# Reading a nanobody interface against a RelE/ParE family toxin

Target, a type II toxin-antitoxin system RelE/ParE family toxin from Rhodobacterales: MKLHLKPRARADLLAIRAWGEDTWGPQRSREFLEGLIEAIERLLEFPHLGRARPAFFPGLRSIRYRGYVIFYIPEADRIEVIAVLHERRNQAALDFASRVEES

Starting nanobody (VHH): QVQLQESGGGLVQAGGSLRLSCTASGRVDSILFMGWFRQAPGKEREFVATVFWRFGFTDYADSVKGRFTISRDNAKNTVYLQMNSLKPEDTAVYYCAARPKDQFGRNFAGYYWGQGTQVTVSS

The predicted pose of the binder on its target:
């Protein structure tokens, strides 16, 4: 099984790293990013670990990591990571459909 | 349980290019990422670039963005650092690093390290 980050999910991770650099410094920001990515990688072993989120998009699921929510879709041969958002951000359903359609 | 072997360092003029390689052996299936750090004389070891092993997410220090490119060859358990537009400030010992999965690492405590390869950029 493979992992795929949608383009804006990749951008989400870079933004989290940049915010963490400003807040904690570069080393602690990298450590946070490492743990976040490790949490994403557990979805390869446990594709249905997350909570179902059909109101946002059919097949969408989410897990939490330390104040962030990782949105993903498990497919037969891959995990599609759609978004990584702070838990207090607005989670509009239209944004998910647009992200799923990206290559 | 992971051994790292670097190569590709050397002396180069400013504006030149070098390509570093690092090959991992041992229990490589337990690695979260591989990457490069560097240490100039009298300075602390600093982050340069990483690539996450399973899905290829890459990250760079701001000082090298646009000039350095990290890549991986999964078949050879090897990462590369292509260093272009080199500056004298890039002079350092470059260390390959690997972080194992399920490790609470602070700073560099849980990383495997190579022996380092010297990069010298002359003006």
């Amino acid at each position: 099984m493979k992992l795929h980050l949608k383009p804006r999910a990749r951008a989400d991770l870079l933004a989290i790293r940049a915010w963490g650099e400003d807040t904690w410094g570069p080393q602690r920001s990298r450590e946070f990013l490492e743990g976040l990515i490790e949490a994403i990688e557990r979805l390869l072993e446990f594709p249905h670990l997350g909570r179902a989120r059909p109101a946002f998009f059919p097949g969408l699921r989410s897990i939490r990591y330390r104040g962030y929510v990782i949105f993903y879709i498990p497919e037969a041969d891959r995990i599609e990571v759609i978004a990584v958002l702070h838990e207090r951000r607005n989670q509009a359903a239209l944004d998910f459909a647009s992200r799923v359609e990206e290559s | 349980q992971v051994q790292l072997q670097e190569s590709g360092g050397g002396l180069v003029q400013a504006g030149g290019s070098l390509r570093l390689s690092c090959t991992a052996s041992g229990r490589v299936d337990s690695i979260l990422f591989m990457g490069w750090f560097r240490q100039a004389p009298g300075k602390e070891r600093e982050f340069v670039a990483t690539v996450f092993w399973r899905f290829g997410f890459t990250d760079y220090a701001d000082s090298v963005k646009g000039r350095f490119t990290i890549s991986r060859d999964n078949a050879k358990n090897t990462v590369y650092l292509q260093m272009n537009s080199l500056k004298p400030e890039d002079t350092a010992v470059y260390y390959c690093a690997a972080r194992p999965k399920d490790q609470f690492g602070r700073n560099f405590a849980g990383y495997y390290w190579g022996q380092g390869t010297q990069v010298t950029v002359s003006s």

The target site comprises strand residues L3 and L5 and a helical surface that includes basic R10, R17 and R30, hydrophobic L13, L14, L33 and I37, and acidic E21, E34, E38 and E41. Numbering is sequential along each chain, without an antibody scheme.

All structures and outcomes here come from a structural model, so they are plausible predictions that no measurement has checked. Each step mutates the nanobody and is compared with the current lead, initially the starting design.

## Step 1

Q: In CDR2, F52 rests on target E34 and I37, while F57 touches target L5, R10, L13, L14 and I37. What does F52I+F57Y do?

A: The pair is predicted to be strongly deleterious, and the model cannot place the nanobody reliably. A smaller residue at 52 may lose packing, or the tyrosine hydroxyl may suit its leucine-rich surroundings poorly.

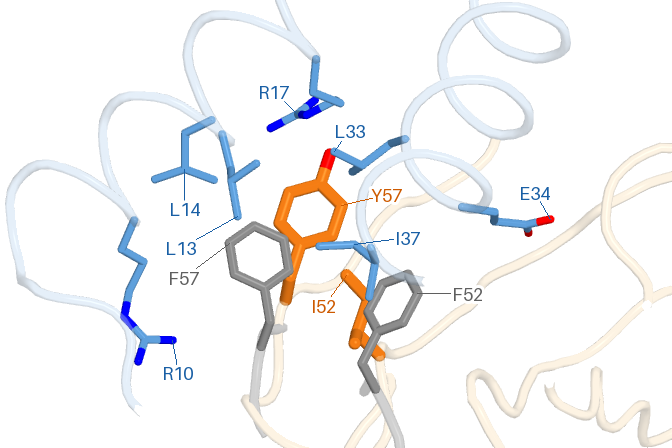
F52I+F57Y near target R10, L13, L14 and I37, with old side chains gray, new ones orange and target residues blue. These views use one predicted model apiece and draw its polar contacts as dashes; only those that persist from model to model count as bonds in the text.

## Step 2

Q: R54 in CDR2 lies against target E41, and R106 in CDR3 grazes target E31. How does R54S+R106G fare?

A: Its predicted effect is neutral, so the lead stays. S54 touches and hydrogen-bonds to target E41, perhaps making up for the arginine, while G106 remains at the fringe of target E31.

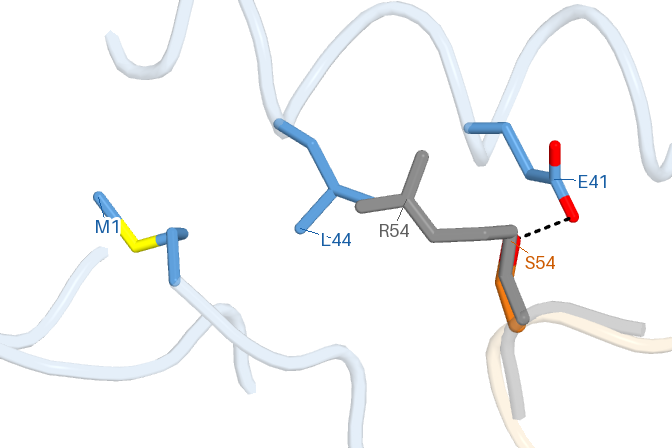
R54S beside target E41 and L44.

## Step 3

Q: K101 in CDR3 forms a salt bridge with target E41. What follows from K101N?

A: This mutation is predicted to be highly deleterious, leaving the binding mode uncertain. Asparagine is shorter and uncharged, so the likely cost is the lost attraction to this acidic patch.

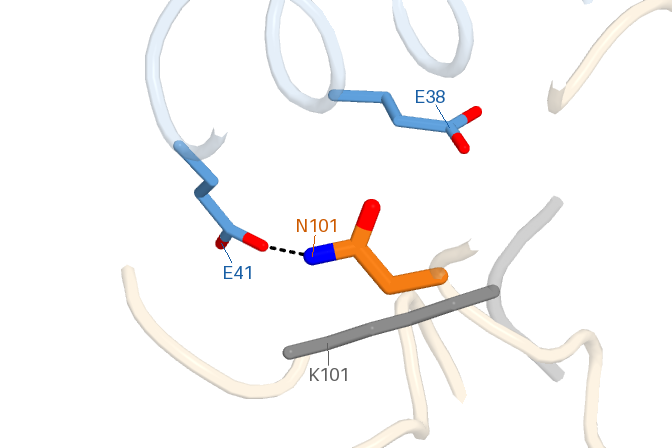
K101N with target E38 and E41.

## Step 4

Q: D59 in CDR2 contacts target R17 and forms a salt bridge with it; N107 in CDR3 has no regular partner. What about D59Y+N107Y?

A: A strongly deleterious effect is predicted, with no dependable arrangement of the complex. Exchanging a charge pair for a bulky ring could be responsible, but N107Y may also contribute.

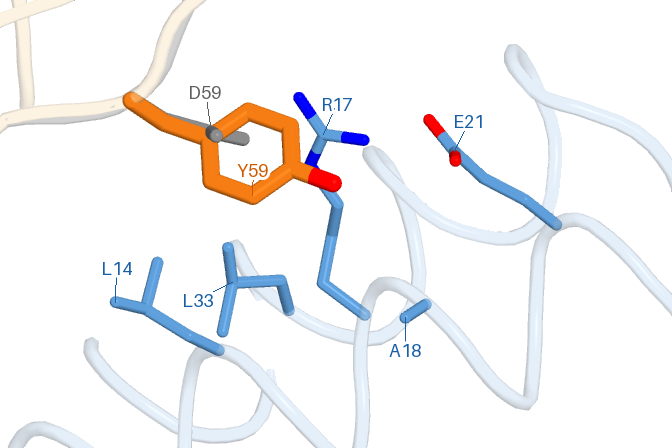
D59Y, with the variant overlaid on the earlier pose, near target L14, R17 and E21.

## Step 5

Q: R54 touches target E41, its CDR2 neighbor F55 covers target L3, L5, I37 and E41, and G105 in CDR3 makes no steady contact. How does R54S+F55P+G105T compare?

A: The combination is predicted to be deleterious, and its placement is doubtful. Since step 2 tolerates R54S, suspicion falls on the others. Proline removes a broad hydrophobic ring and constrains the backbone, while threonine may restrict CDR3.

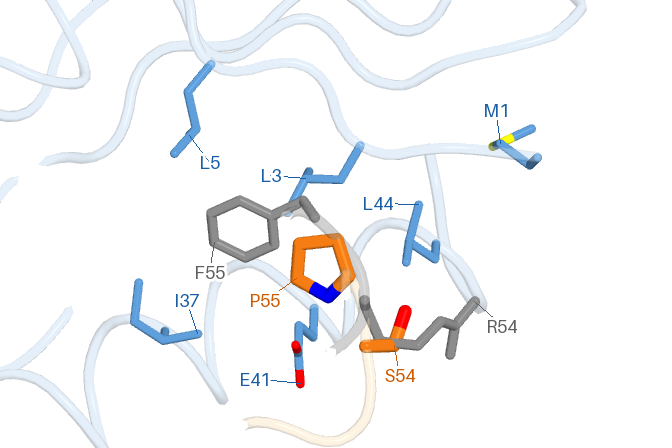
R54S+F55P facing target L3, L5, I37 and E41.

## Step 6

Q: F52 and F57 both meet target I37, F57 also reaches the nearby target leucines, and Y111 in CDR3 hydrogen-bonds to target E34. What is expected of F52L+F57Y+Y111V?

A: These mutations are predicted to be very deleterious, and no convincing complex emerges. Valine cannot supply the hydrogen bond of Y111, and F57Y recurs from step 1, but neither is tested alone.

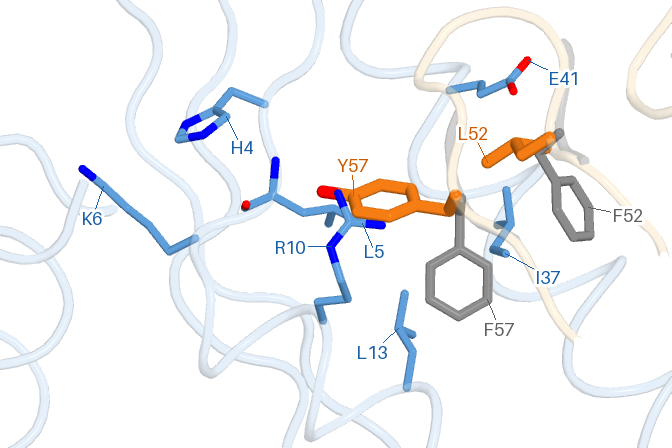
F52L+F57Y, with the variant overlaid on the earlier pose, near target L5, R10, L13 and I37.

## Step 7

Q: F52 lies on target E34 and I37, and F57 on target L5, R10, L13, L14 and I37. What does F52I+F57L do?

A: The pair is predicted to be beneficial and becomes the current lead. I52 touches target I37, L57 touches target R10 and L14, and the nanobody shifts. Its L32, F33 and R54 gain contact with target E41, I37 and L3, respectively, and its K65 no longer sits near like-charged target R17. F55 loses target E41, and D102 loses a backbone hydrogen bond to target E38.

Only position 57 differs from step 1, so leucine is favored over tyrosine there, probably as a smaller, wholly nonpolar group.

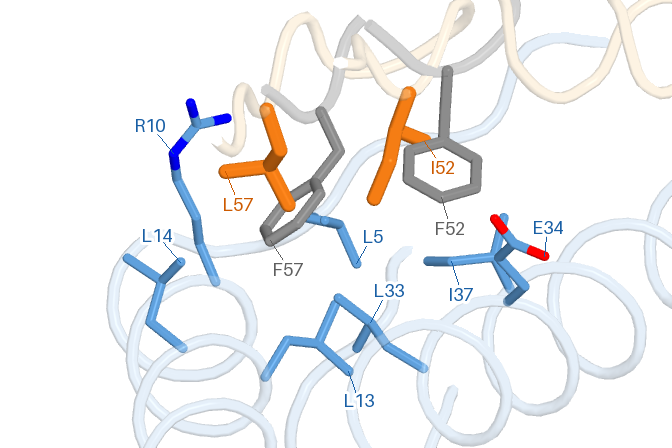
F52I+F57L among target R10, L14, L33 and I37.

## Step 8

Q: L32 in CDR1 sits against target E38 and E41, and L57 against target R10 and L14. How does L32Y+L57S fare?

A: The prediction is strongly deleterious, with the nanobody's position unresolved. Serine offers little nonpolar surface, and tyrosine may crowd the target helix; either could account for the result.

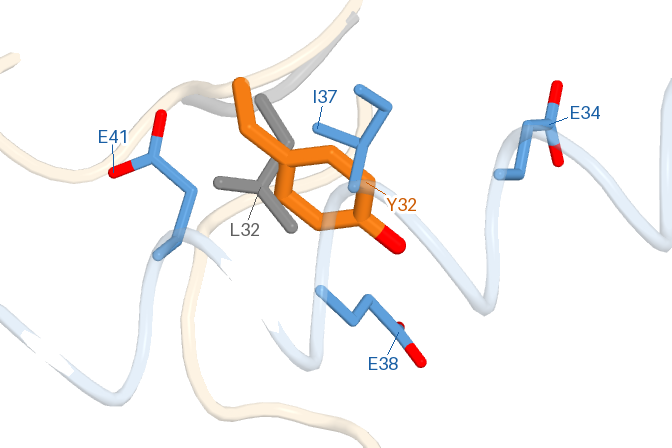
L32Y, with the variant overlaid on the earlier pose, near target E34, E38 and E41.

## Step 9

Q: T58 in CDR2 hydrogen-bonds through its backbone to target R17. What happens with T58W?

A: Tryptophan is predicted to be highly deleterious, and the model finds no trustworthy fit. A backbone bond needs no particular side chain, so the contacts do not explain this. The large ring may disturb the local fold.

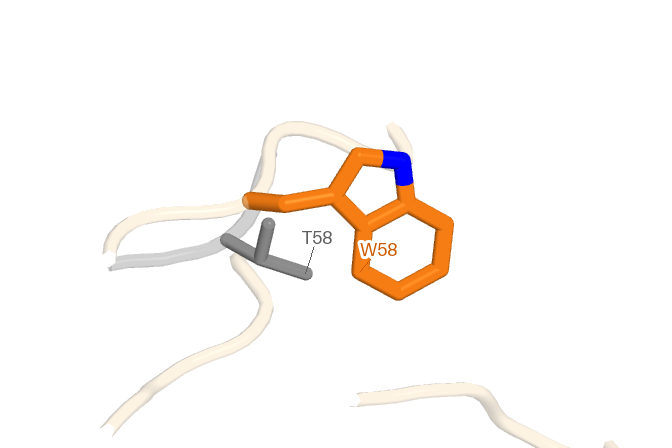
T58W, with no target residue close enough to be drawn.

## Step 10

Q: L32 touches target E38 and E41, while R99 in CDR3 forms salt bridges with target E34 and E38. What is the effect of L32K+R99N?

A: Together they are predicted to be strongly deleterious, and docking becomes unreliable. Asparagine cannot keep the salt bridges, and a lysine at 32 apparently does not compensate, or does harm itself.

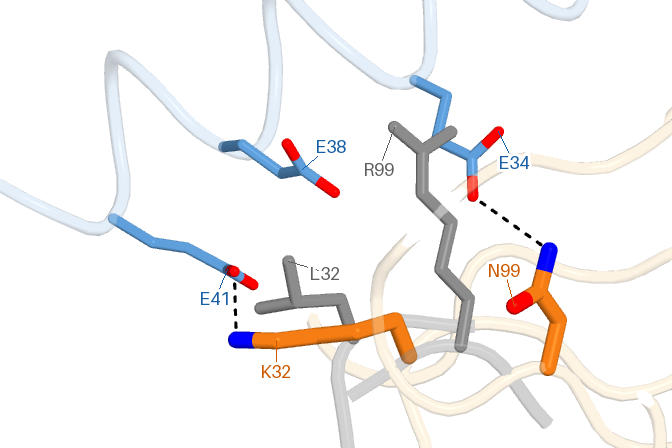
L32K+R99N opposite target E34, E38 and E41.

## Step 11

Q: D102 in CDR3 has no persistent target contact in the current lead. What does D102K do?

A: It is predicted to be beneficial and is carried forward as the new lead. The backbone of K102 hydrogen-bonds to target E38. No salt bridge appears, but replacing a negative charge with a positive one probably helps the loop approach the glutamates.

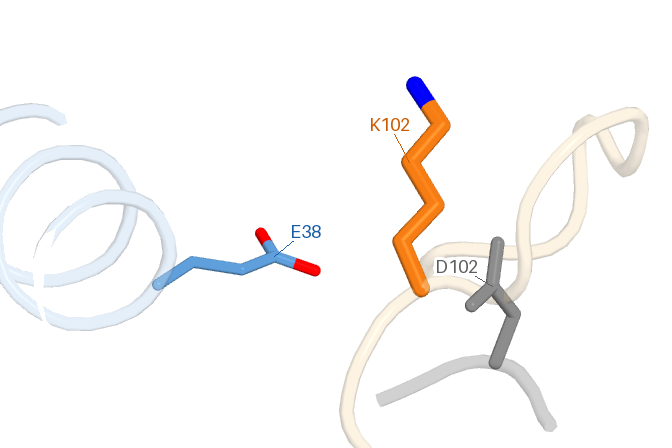
D102K beside target E38.

## Step 12

Q: F55 covers target L3, L5 and I37 and makes a backbone hydrogen bond to target R10; L57 touches target R10 and L14. How does F55I+L57Y compare?

A: A large deleterious effect is predicted, without a well-defined complex. Isoleucine may cover the hydrophobic patch less fully, and tyrosine at 57 again accompanies a poor result. Their shares cannot be separated.

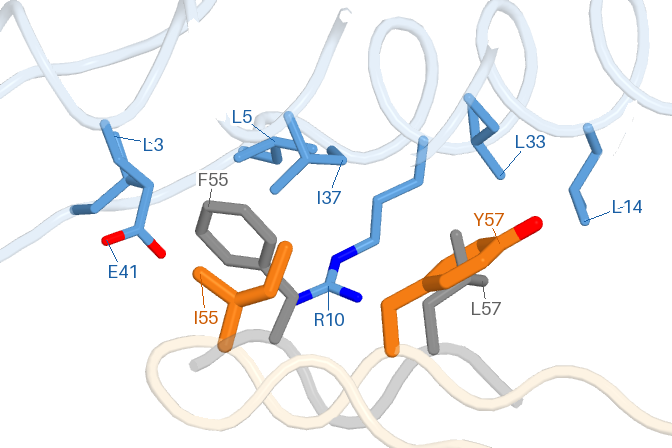
F55I+L57Y near target L3, L5, R10, L14 and I37.

## Step 13

Q: G56 in CDR2 skims target R10, and D59 now lies against target R17, close to like-charged target E21. What about G56N+D59L?

A: The pair is predicted to be neutral and is not kept. N56 still only brushes target R10, while L59 touches target R17, R30 and L33. Among other changes, nanobody K65 gains a salt bridge with target E21, but R99 loses packing against target E34 and K102 loses its bond to target E38. Gains and losses may cancel.

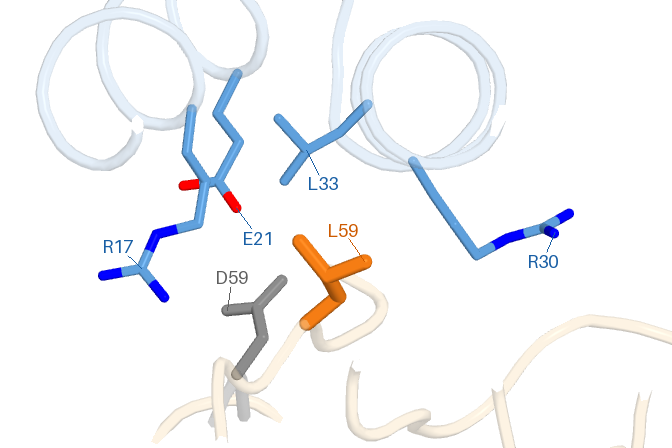
D59L among target R17, E21, R30 and L33.

## Step 14

Q: R54 now touches target L3 and forms a salt bridge with target E41. The K102 backbone bonds to target E38, and Y111 to target E34. What follows from R54V+K102R+Y111H?

A: This set is predicted to be severely deleterious, leaving the binding geometry in doubt. K102R preserves charge, so likelier causes are the lost salt bridge at 54 or the shorter reach of histidine at 111.

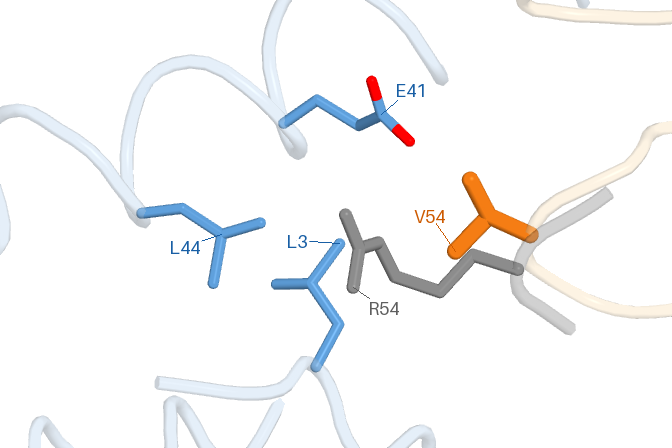
R54V near target L3, E41 and L44.

## Step 15

Q: F104 in CDR3 makes no consistent contact with the target. What does F104Y do?

A: The added hydroxyl is predicted to be neutral, and the lead is unchanged. Y104 only grazes target E45, probably too peripheral a contact to matter.

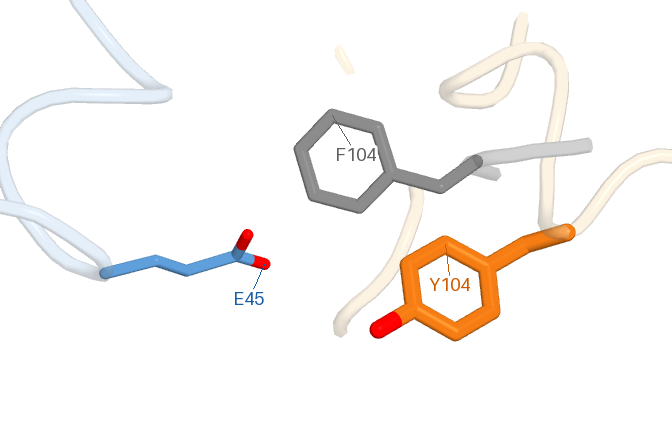
F104Y near target E45, with the old binder overlaid on the new pose.

## Step 16

Q: F33 in CDR1 rests on target E34 and I37, L57 on target R10 and L14, and Q103 in CDR3 has no steady partner. How does F33I+L57I+Q103Y fare?

A: The trio is predicted to be strongly beneficial and becomes the current lead. I33 keeps target E34, I57 keeps target R10, Y103 stays free of lasting contact, and K102 now also lies against target E38. These contacts do not explain so large a gain. The branched isoleucines may steady the loops, but no single mutation can take the credit.

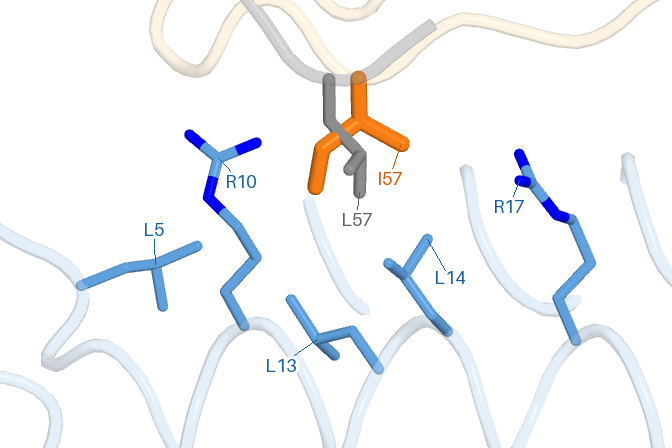
L57I near target R10, L13 and L14.

## Step 17

Q: In the current lead, R54 touches target L3 and E41 and forms a salt bridge with the latter. What does R54S do here?

A: It is predicted to be strongly deleterious. S54 hydrogen-bonds to target E41, nanobody K101 forms a salt bridge with that glutamate, and L32 reaches target I37, yet these do not compensate. Unlike in step 2, the arginine being replaced supplies a salt bridge and contact with target L3, which probably makes it harder to spare.

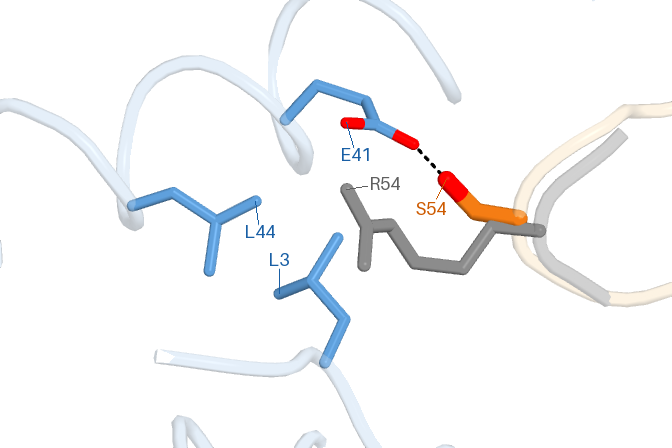
R54S beside target L3, E41 and L44.

## The final design

The best design comes from step 16 and carries F33I+F52I+F57I+D102K+Q103Y. It is predicted to be a large improvement on the start, with a confidently modelled interface.

Final sequence: QVQLQESGGGLVQAGGSLRLSCTASGRVDSILIMGWFRQAPGKEREFVATVIWRFGITDYADSVKGRFTISRDNAKNTVYLQMNSLKPEDTAVYYCAARPKKYFGRNFAGYYWGQGTQVTVSS

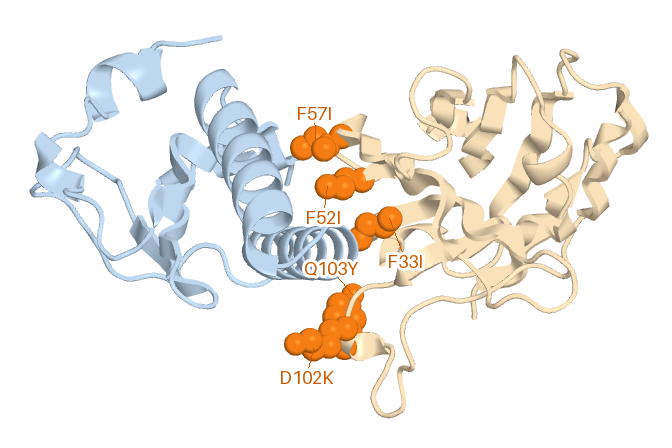
The whole final complex, with the target pale blue, the nanobody pale orange and side chains that differ from the start as orange spheres.

## What this target wants

The predictions favor nonpolar CDR2 side chains over the target's hydrophobic patch: F55 on target L3, L5 and I37, and I52 on target L33 and I37. Position 57, beside target R10, does well with leucine or isoleucine. In CDR1, L32 and I33 provide aliphatic contact with the acidic helix.

Positive charge is favored opposite the glutamates, with R54 at target E41, R99 at target E34 and E38, and K102 near target E38. Y111 adds a hydrogen bond to target E34, and the T58 backbone one to target R17. Nanobody positions 56, 59 and 104 appear to allow some variation.

The predictions argue against tyrosine at 57, tryptophan at 58, aspartate at 102, and serine at 54 once the arginine forms its salt bridge. K101 also seems worth keeping, although its evidence comes from the starting pose. Replacing L32, F55, R99 or Y111 looks risky, with less certainty, because each is changed only alongside other mutations.